A tyrosine on one of its helices is the landmark of this site on a DUF2019 domain-containing protein from Micrococcaceae. The binder is a nanobody (VHH), numbered sequentially along the chain rather than by an antibody scheme. Every interface here is a computed model, and every binding effect is predicted from those models rather than measured.

Target sequence: MTLNTEEIRERYRKLALEWDASKDDPKKANRAFKKHHSFYKEIRNLESGRIAIELLREDPAPVVRLLAATHCLPFDPGPSEKVLTELEGGVGTYAVDAKYTLINFRSGTLNLDW

Starting nanobody: QVQLQESGGGLVQPGGSLRLSCAASGSLSYLVEMGWYRQTPGNQRELVATITFMGQTRYADSLKGRFTISRENAENTVYLQMNSLKPEDTAIYYCKYVQEVGDGDLETYWGQGTQVTVSS

Predicted structure:
Amino acid sequence: MTLNTEEIRERYRKLALEWDASKDDPKKANRAFKKHHSFYKEIRNLESGRIAIELLREDPAPVVRLLAATHCLPFDPGPSEKVLTELEGGVGTYAVDAKYTLINFRSGTLNLDW
Amino acid sequence: QVQLQESGGGLVQPGGSLRLSCAASGSLSYLVEMGWYRQTPGNQRELVATITFMGQTRYADSLKGRFTISRENAENTVYLQMNSLKPEDTAIYYCKYVQEVGDGDLETYWGQGTQVTVSS
């Protein structure tokens, strides 16, 4: 069954939040992150998937914005770099991940195919 | 309290390989990054490689292509694969562990260091 844009948004967001909620359990966090990444790879070549992720760059949850902006860098870099720059200006974990994502994107070493 | 257990150092001939490992245990919180730094006598510690929770890696420019960092989340363990070793790589290699604690504050922990010696 092919998911529509809203179903993709909801599932992408849910998996991102499950990862974020697993922060004190490294095994659970790794499994959740791998699930999210696998789903991203499944839908990233669909027009509905790209639209869904683009919309999620404005989500109220920082973890969702971080992942969505990272995943949109290959096809919509301007707005995505803006989101990551704003996250980099904050504090804590997402600021560090946003910083390294931008560095790797700008140097041509960002790998999303793993 | 976080404890870091480093292993895998030693003596190797030029051109050889070593694999360092570092396991974190204790009162673990949200992982931000793990990595490896190295230090020679009379110098400050310098970056070798880091890896974030999301798997984003960063390497010192001079080491790119010879060293590979990877992470095993199930055991909070980071590895450094060092290939094509040169005498210039002789140093004490330190594991770095960074975690987030409440309110977004970061805590940094260092291992005791493991000696890598590359000599003909």

That tyrosine is target Y100, which the starting nanobody meets with E33, T52 and R58. Each variant is compared with the current lead, initially the starting design.

## Q56E

Note on Q56E: predicted binding goes down sharply. In CDR2, Q56 hydrogen bonds to target N104, but the glutamate variant cannot be placed reliably on the target. The replacement removes a hydrogen bond donor and adds negative charge near target D97, either of which could be responsible. Q56 stays.

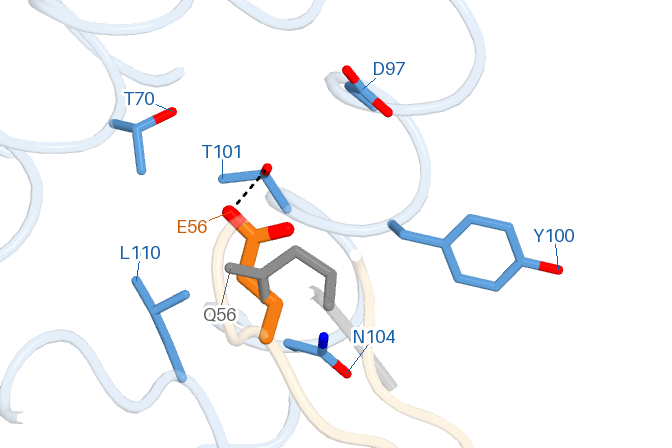
Q56E near target D97, T101 and N104, with the old side chain in gray, the new one in orange and target residues in blue. Here and below, any dashes link polar atoms that lie close in one sampled model; a bond that most other predictions lack is treated as absent in the text.

## Y30D

With Y30D, affinity for the target will probably decrease a great deal. This CDR1 tyrosine rests against target K23 and T93, and with aspartate the model finds no dependable binding arrangement. A short, charged side chain is costly to remove from water and may be a poor substitute for that packing. The replacement is dropped.

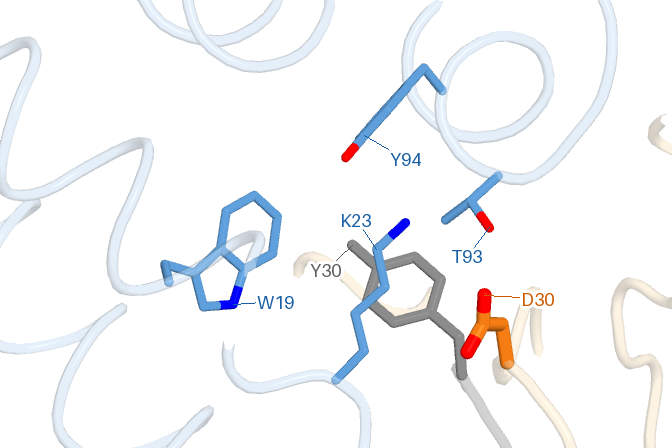
Y30D beside target W19, K23, T93 and Y94.

## F53Y

F53Y, compared with the current lead, is predicted to roughly preserve affinity. In CDR2, F53 sits against the hydrophobic target residues W19, A29 and F33. Tyrosine retains the first two contacts, while binder L106 loses its contact with target G92. The patch seems to accept either ring, with no evident benefit from the hydroxyl, so F53 stays.

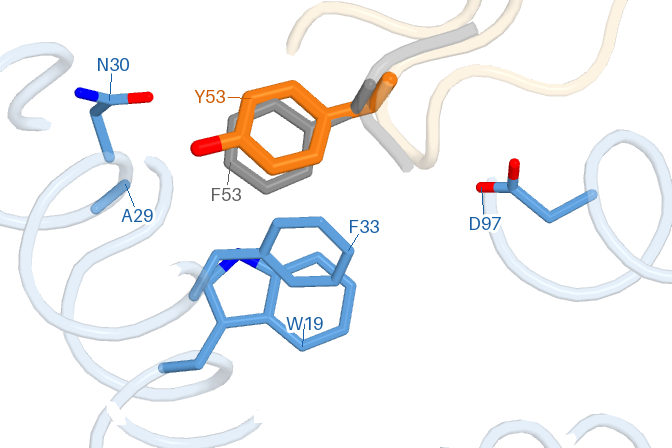
F53Y among target W19, A29, N30 and F33.

## Y30T

Here's what Y30T does in the model: it raises affinity. Threonine keeps the packing against target K23 and T93 and adds hydrogen bonds to target D24 and the K23 backbone. Next door, the backbone of binder L31 gains a hydrogen bond to target T93, although binder L106 leaves target G92. A smaller residue plausibly lets CDR1 settle more snugly. This becomes the current lead.

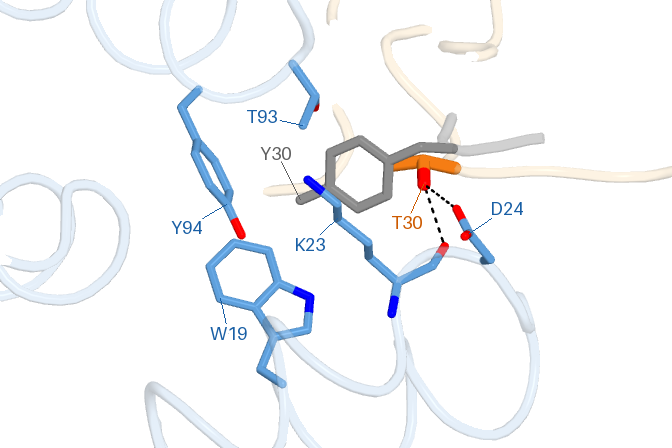
Y30T with target K23, D24 and T93.

## V32I

Note on V32I: computed binding falls steeply. This CDR1 valine lies against target T93 and V96, whereas isoleucine yields no trustworthy complex. Since the change adds only one methylene group, the likely reading is that the space is already full. V32 is retained.

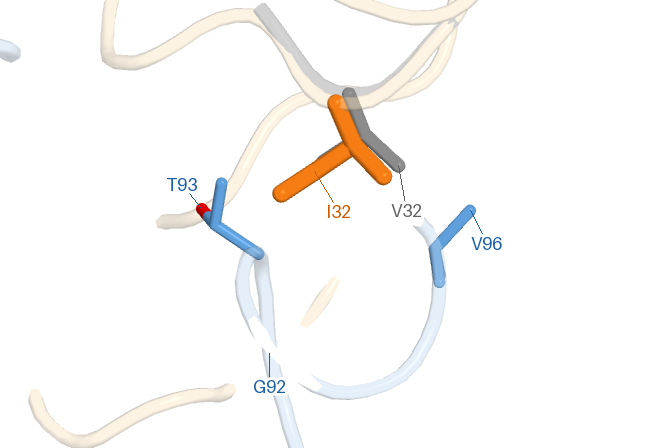
V32I next to target G92, T93 and V96.

## T52L

With T52L, affinity is expected to decrease severely. T52 in CDR2 both hydrogen bonds to target D97 and leans on target Y100. Leucine is larger and lacks the hydroxyl, so crowding and a lost bond are both candidates, but its placement is too uncertain to separate them. T52 stays.

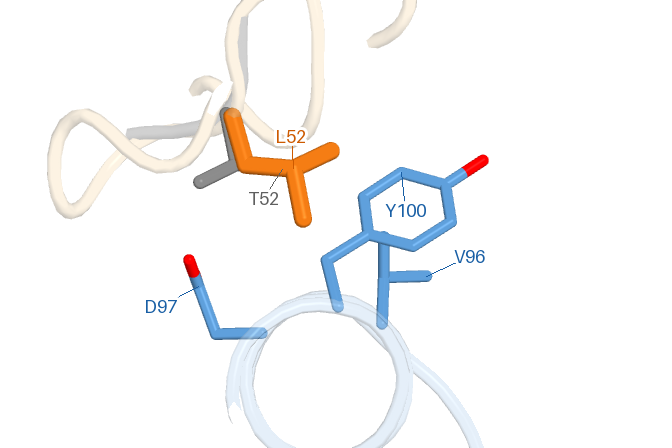
T52L laid onto the earlier design's pose, with target V96, D97 and Y100.

## T30I

T30I, compared with the current lead, is predicted to leave affinity about the same. Isoleucine contacts target K23, D24 and T93 without threonine's hydrogen bonds. That suggests the advantage over tyrosine owes more to a compact, uncharged, beta-branched shape than to the hydroxyl, or that extra packing makes up for the bonds. T30 is kept.

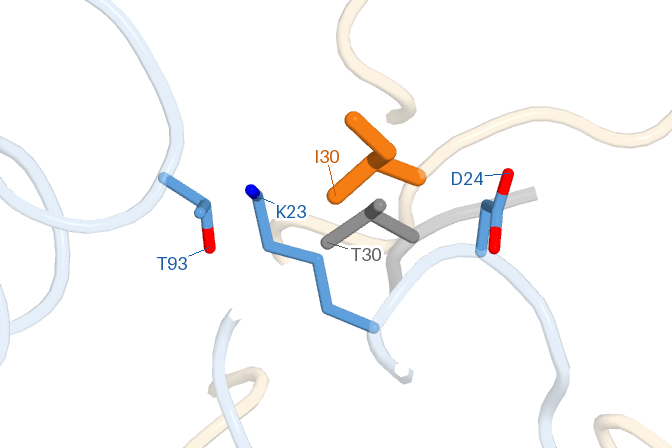
T30I alongside target K23, D24 and T93.

## F53S

Here's what F53S does to this binder: it lowers predicted affinity. Serine gains a hydrogen bond to target D97 but gives up the ring's contacts with target W19, A29, N30 and F33. Binder T30 and L31 also lose hold of target T93, and binder Q56 of target T101. Given that tyrosine is tolerated, this patch appears to need a broad surface against it. F53 remains.

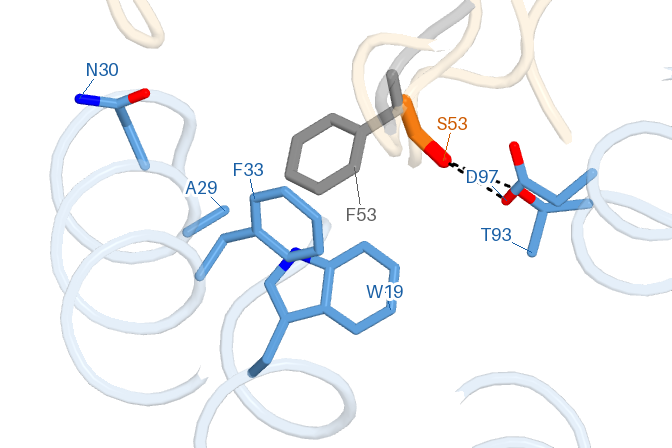
F53S with target W19, A29, F33 and D97.

## R58N

Note on R58N: modelled binding goes up. Both side chains at this CDR2 position lie against target Y100, and the only new contact is a distant backbone-to-backbone hydrogen bond between binder T30 and target K23. The local contacts don't explain the gain, though a shorter side chain may cost less to immobilize. N58 is carried forward.

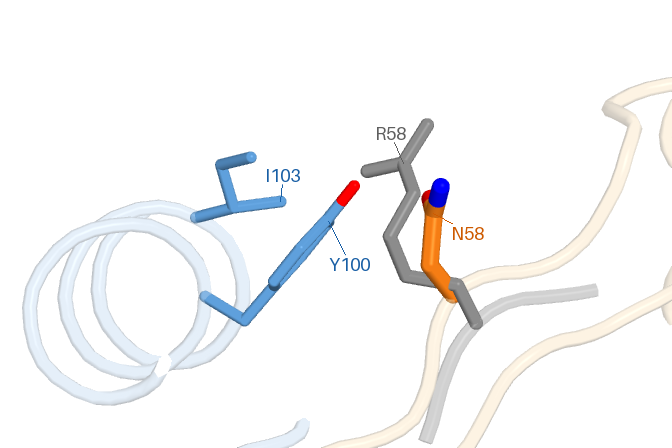
R58N near target Y100 and I103.

## Q56N

With Q56N, affinity is expected to increase. Glutamine touches target Y100 and T101 and hydrogen bonds to target N104. Asparagine packs against all three and hydrogen bonds to target D97 and T101 instead. Being one methylene shorter apparently puts the same amide where it has better partners along this helix. N56 joins the current lead.

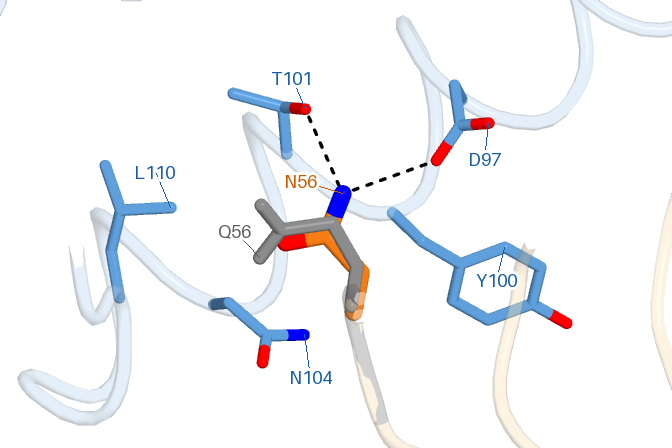
Q56N among target D97, Y100, T101 and N104.

## T50F

T50F, compared with the current lead, is predicted to enhance affinity. T50 in CDR2 makes no consistent contact with the target, whereas phenylalanine reaches target Y100. Binder M54 also picks up target T70. The larger side chain probably fills unused space and covers more of the tyrosine ring. F50 is carried forward.

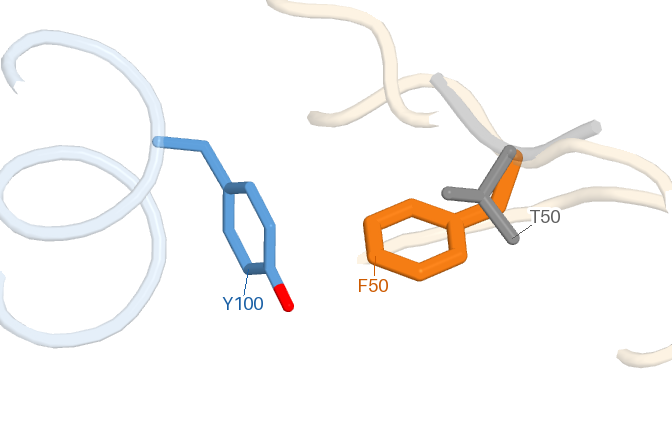
T50F beside target Y100.

## L28I

Here's what L28I does in the model: it keeps affinity essentially unchanged. L28 in CDR1 only grazes target D24 and P26. Isoleucine sits more firmly on that proline, while binder M54 loses target T70. This looks like an even trade involving a peripheral position, and L28 stays.

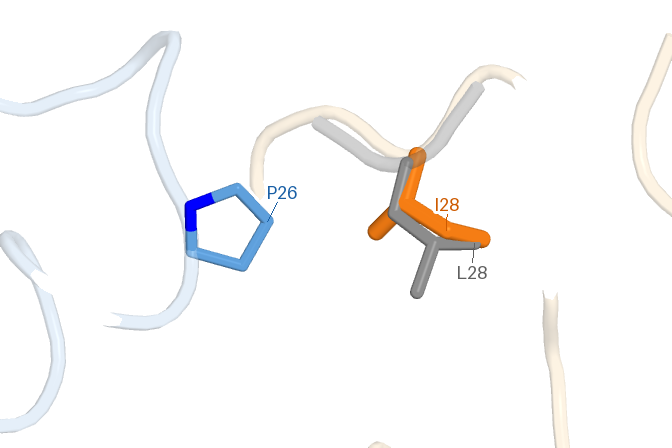
L28I next to target P26.

## N56E

Note on N56E: predicted binding goes down. Glutamate still touches target Y100 and N104 and hydrogen bonds to the latter, but asparagine's bonds to target D97 and T101 disappear. Glutamate has now fared worse than both amides, consistent with target D97 preferring a hydrogen bond donor to another carboxylate. N56 is retained.

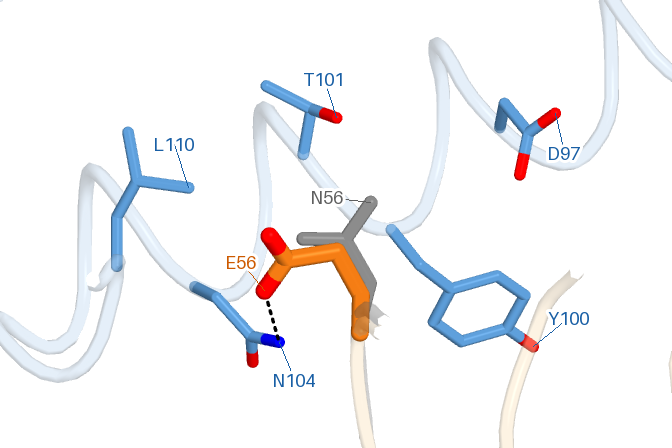
N56E with target D97, Y100, T101 and N104.

## N56F

With N56F, affinity will probably decrease by a wide margin. Phenylalanine cannot reproduce the hydrogen bonds to target D97 and T101, and no convincing complex emerges to inspect. The ring may also be too bulky for this polar spot, even with the aromatic target Y100 close by. The replacement is dropped.

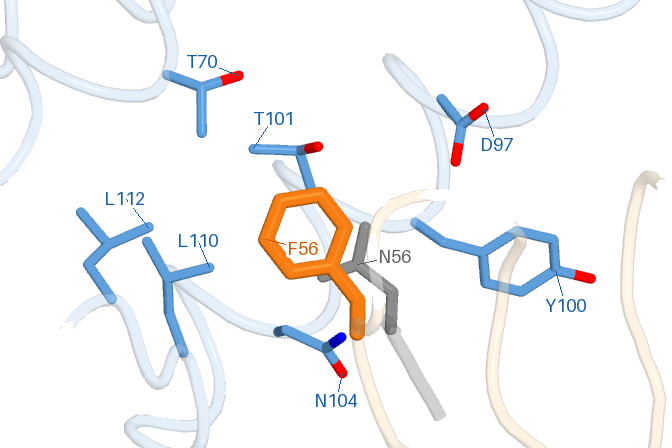
N56F near target D97, Y100, T101, N104 and L110.

## L28N

L28N, compared with the current lead, is predicted to preserve affinity. Like leucine, asparagine only brushes target D24 and P26, and it also skims target K23. Elsewhere, binder R71 gains a hydrogen bond to target N30, and binder E100 and G104 engage target G92, without a clear net benefit. Position 28 seems indifferent to polarity, and L28 stays.

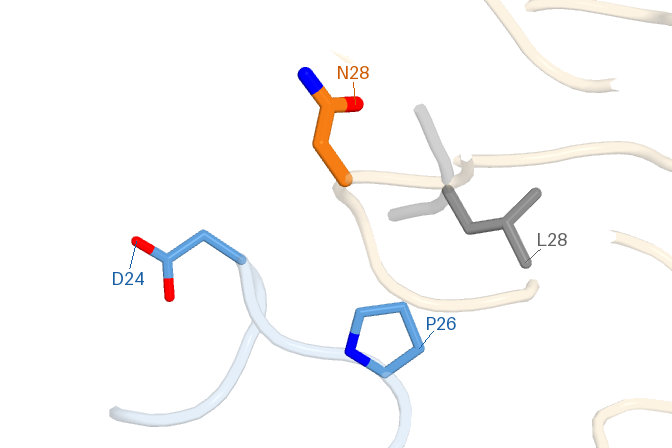
L28N alongside target D24 and P26.

## S29H

Here's what S29H does to this binder: it leaves computed affinity about where it is. The CDR1 serine hydrogen bonds to the backbone of target K23, while histidine bonds to target D24, and binder R71 gains a bond to target N30. One polar contact with this target loop appears about as useful as another. S29 is kept.

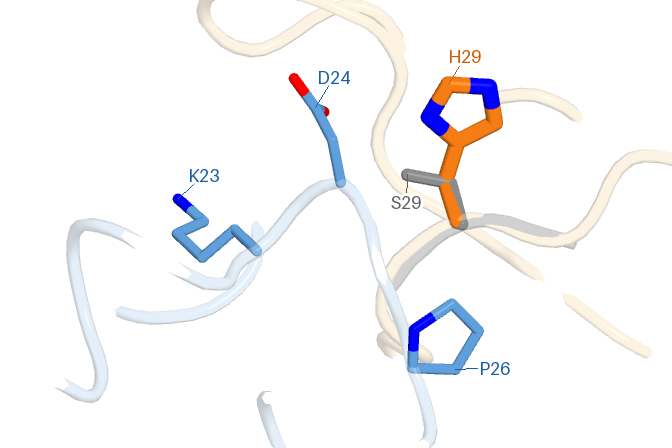
S29H with target K23, D24 and P26.

## E100T

Note on E100T: predicted binding drops. Binder E100, in CDR3, forms a salt bridge with target K23 and a hydrogen bond to the backbone of target T93. Threonine merely rests against that T93, presumably lacking both the charge and the reach for those interactions. E100 stays.

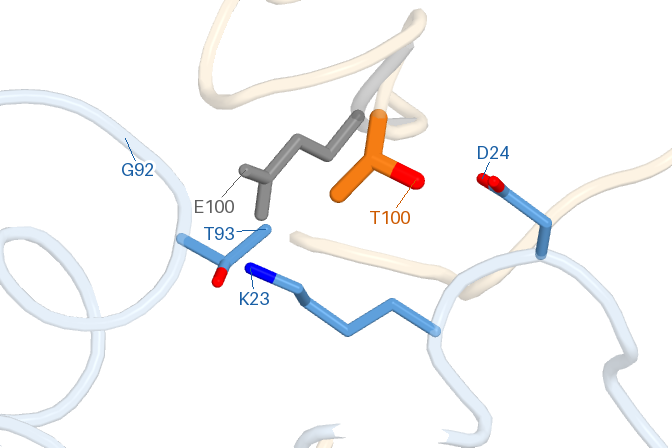
E100T near target K23, D24, G92 and T93.

## What the target wants

The best design overall is Y30T+T50F+Q56N+R58N. It is predicted to bind far better than the starting nanobody, and its interface is modelled with confidence.

Final nanobody: QVQLQESGGGLVQPGGSLRLSCAASGSLSTLVEMGWYRQTPGNQRELVAFITFMGNTNYADSLKGRFTISRENAENTVYLQMNSLKPEDTAIYYCKYVQEVGDGDLETYWGQGTQVTVSS

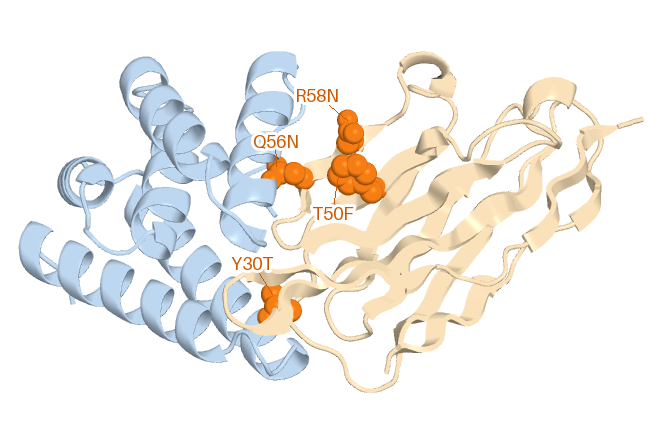
The whole final complex, with the target in pale blue, the binder in pale orange and the side chains of Y30T+T50F+Q56N+R58N as orange spheres.

The predictions favor an interface carried largely by CDR2. Binder F50, T52, N56 and N58 gather around target Y100, with T52 and N56 also hydrogen bonding to target D97. That means a large ring at binder position 50 and short, neutral, polar side chains at 52, 56 and 58. The hydrophobic patch around target W19 and F33 favors an aromatic residue at binder position 53. Binder M54 lies against the same patch, although no variant tests it.

Around target K23 and T93, the models favor threonine or isoleucine at binder position 30, valine at 32 and glutamate at 100. Binder positions 28 and 29 tolerate the replacements tried but gain nothing from them.

The predictions argue against aspartate at binder position 30, glutamate or phenylalanine at 56, larger side chains at 32 and 52, and giving up the ring at 53 or the acid at 100. They favor added bulk where there seems to be room beside target Y100, and negative charge where it can pair with target K23 rather than sit against target D24 or D97.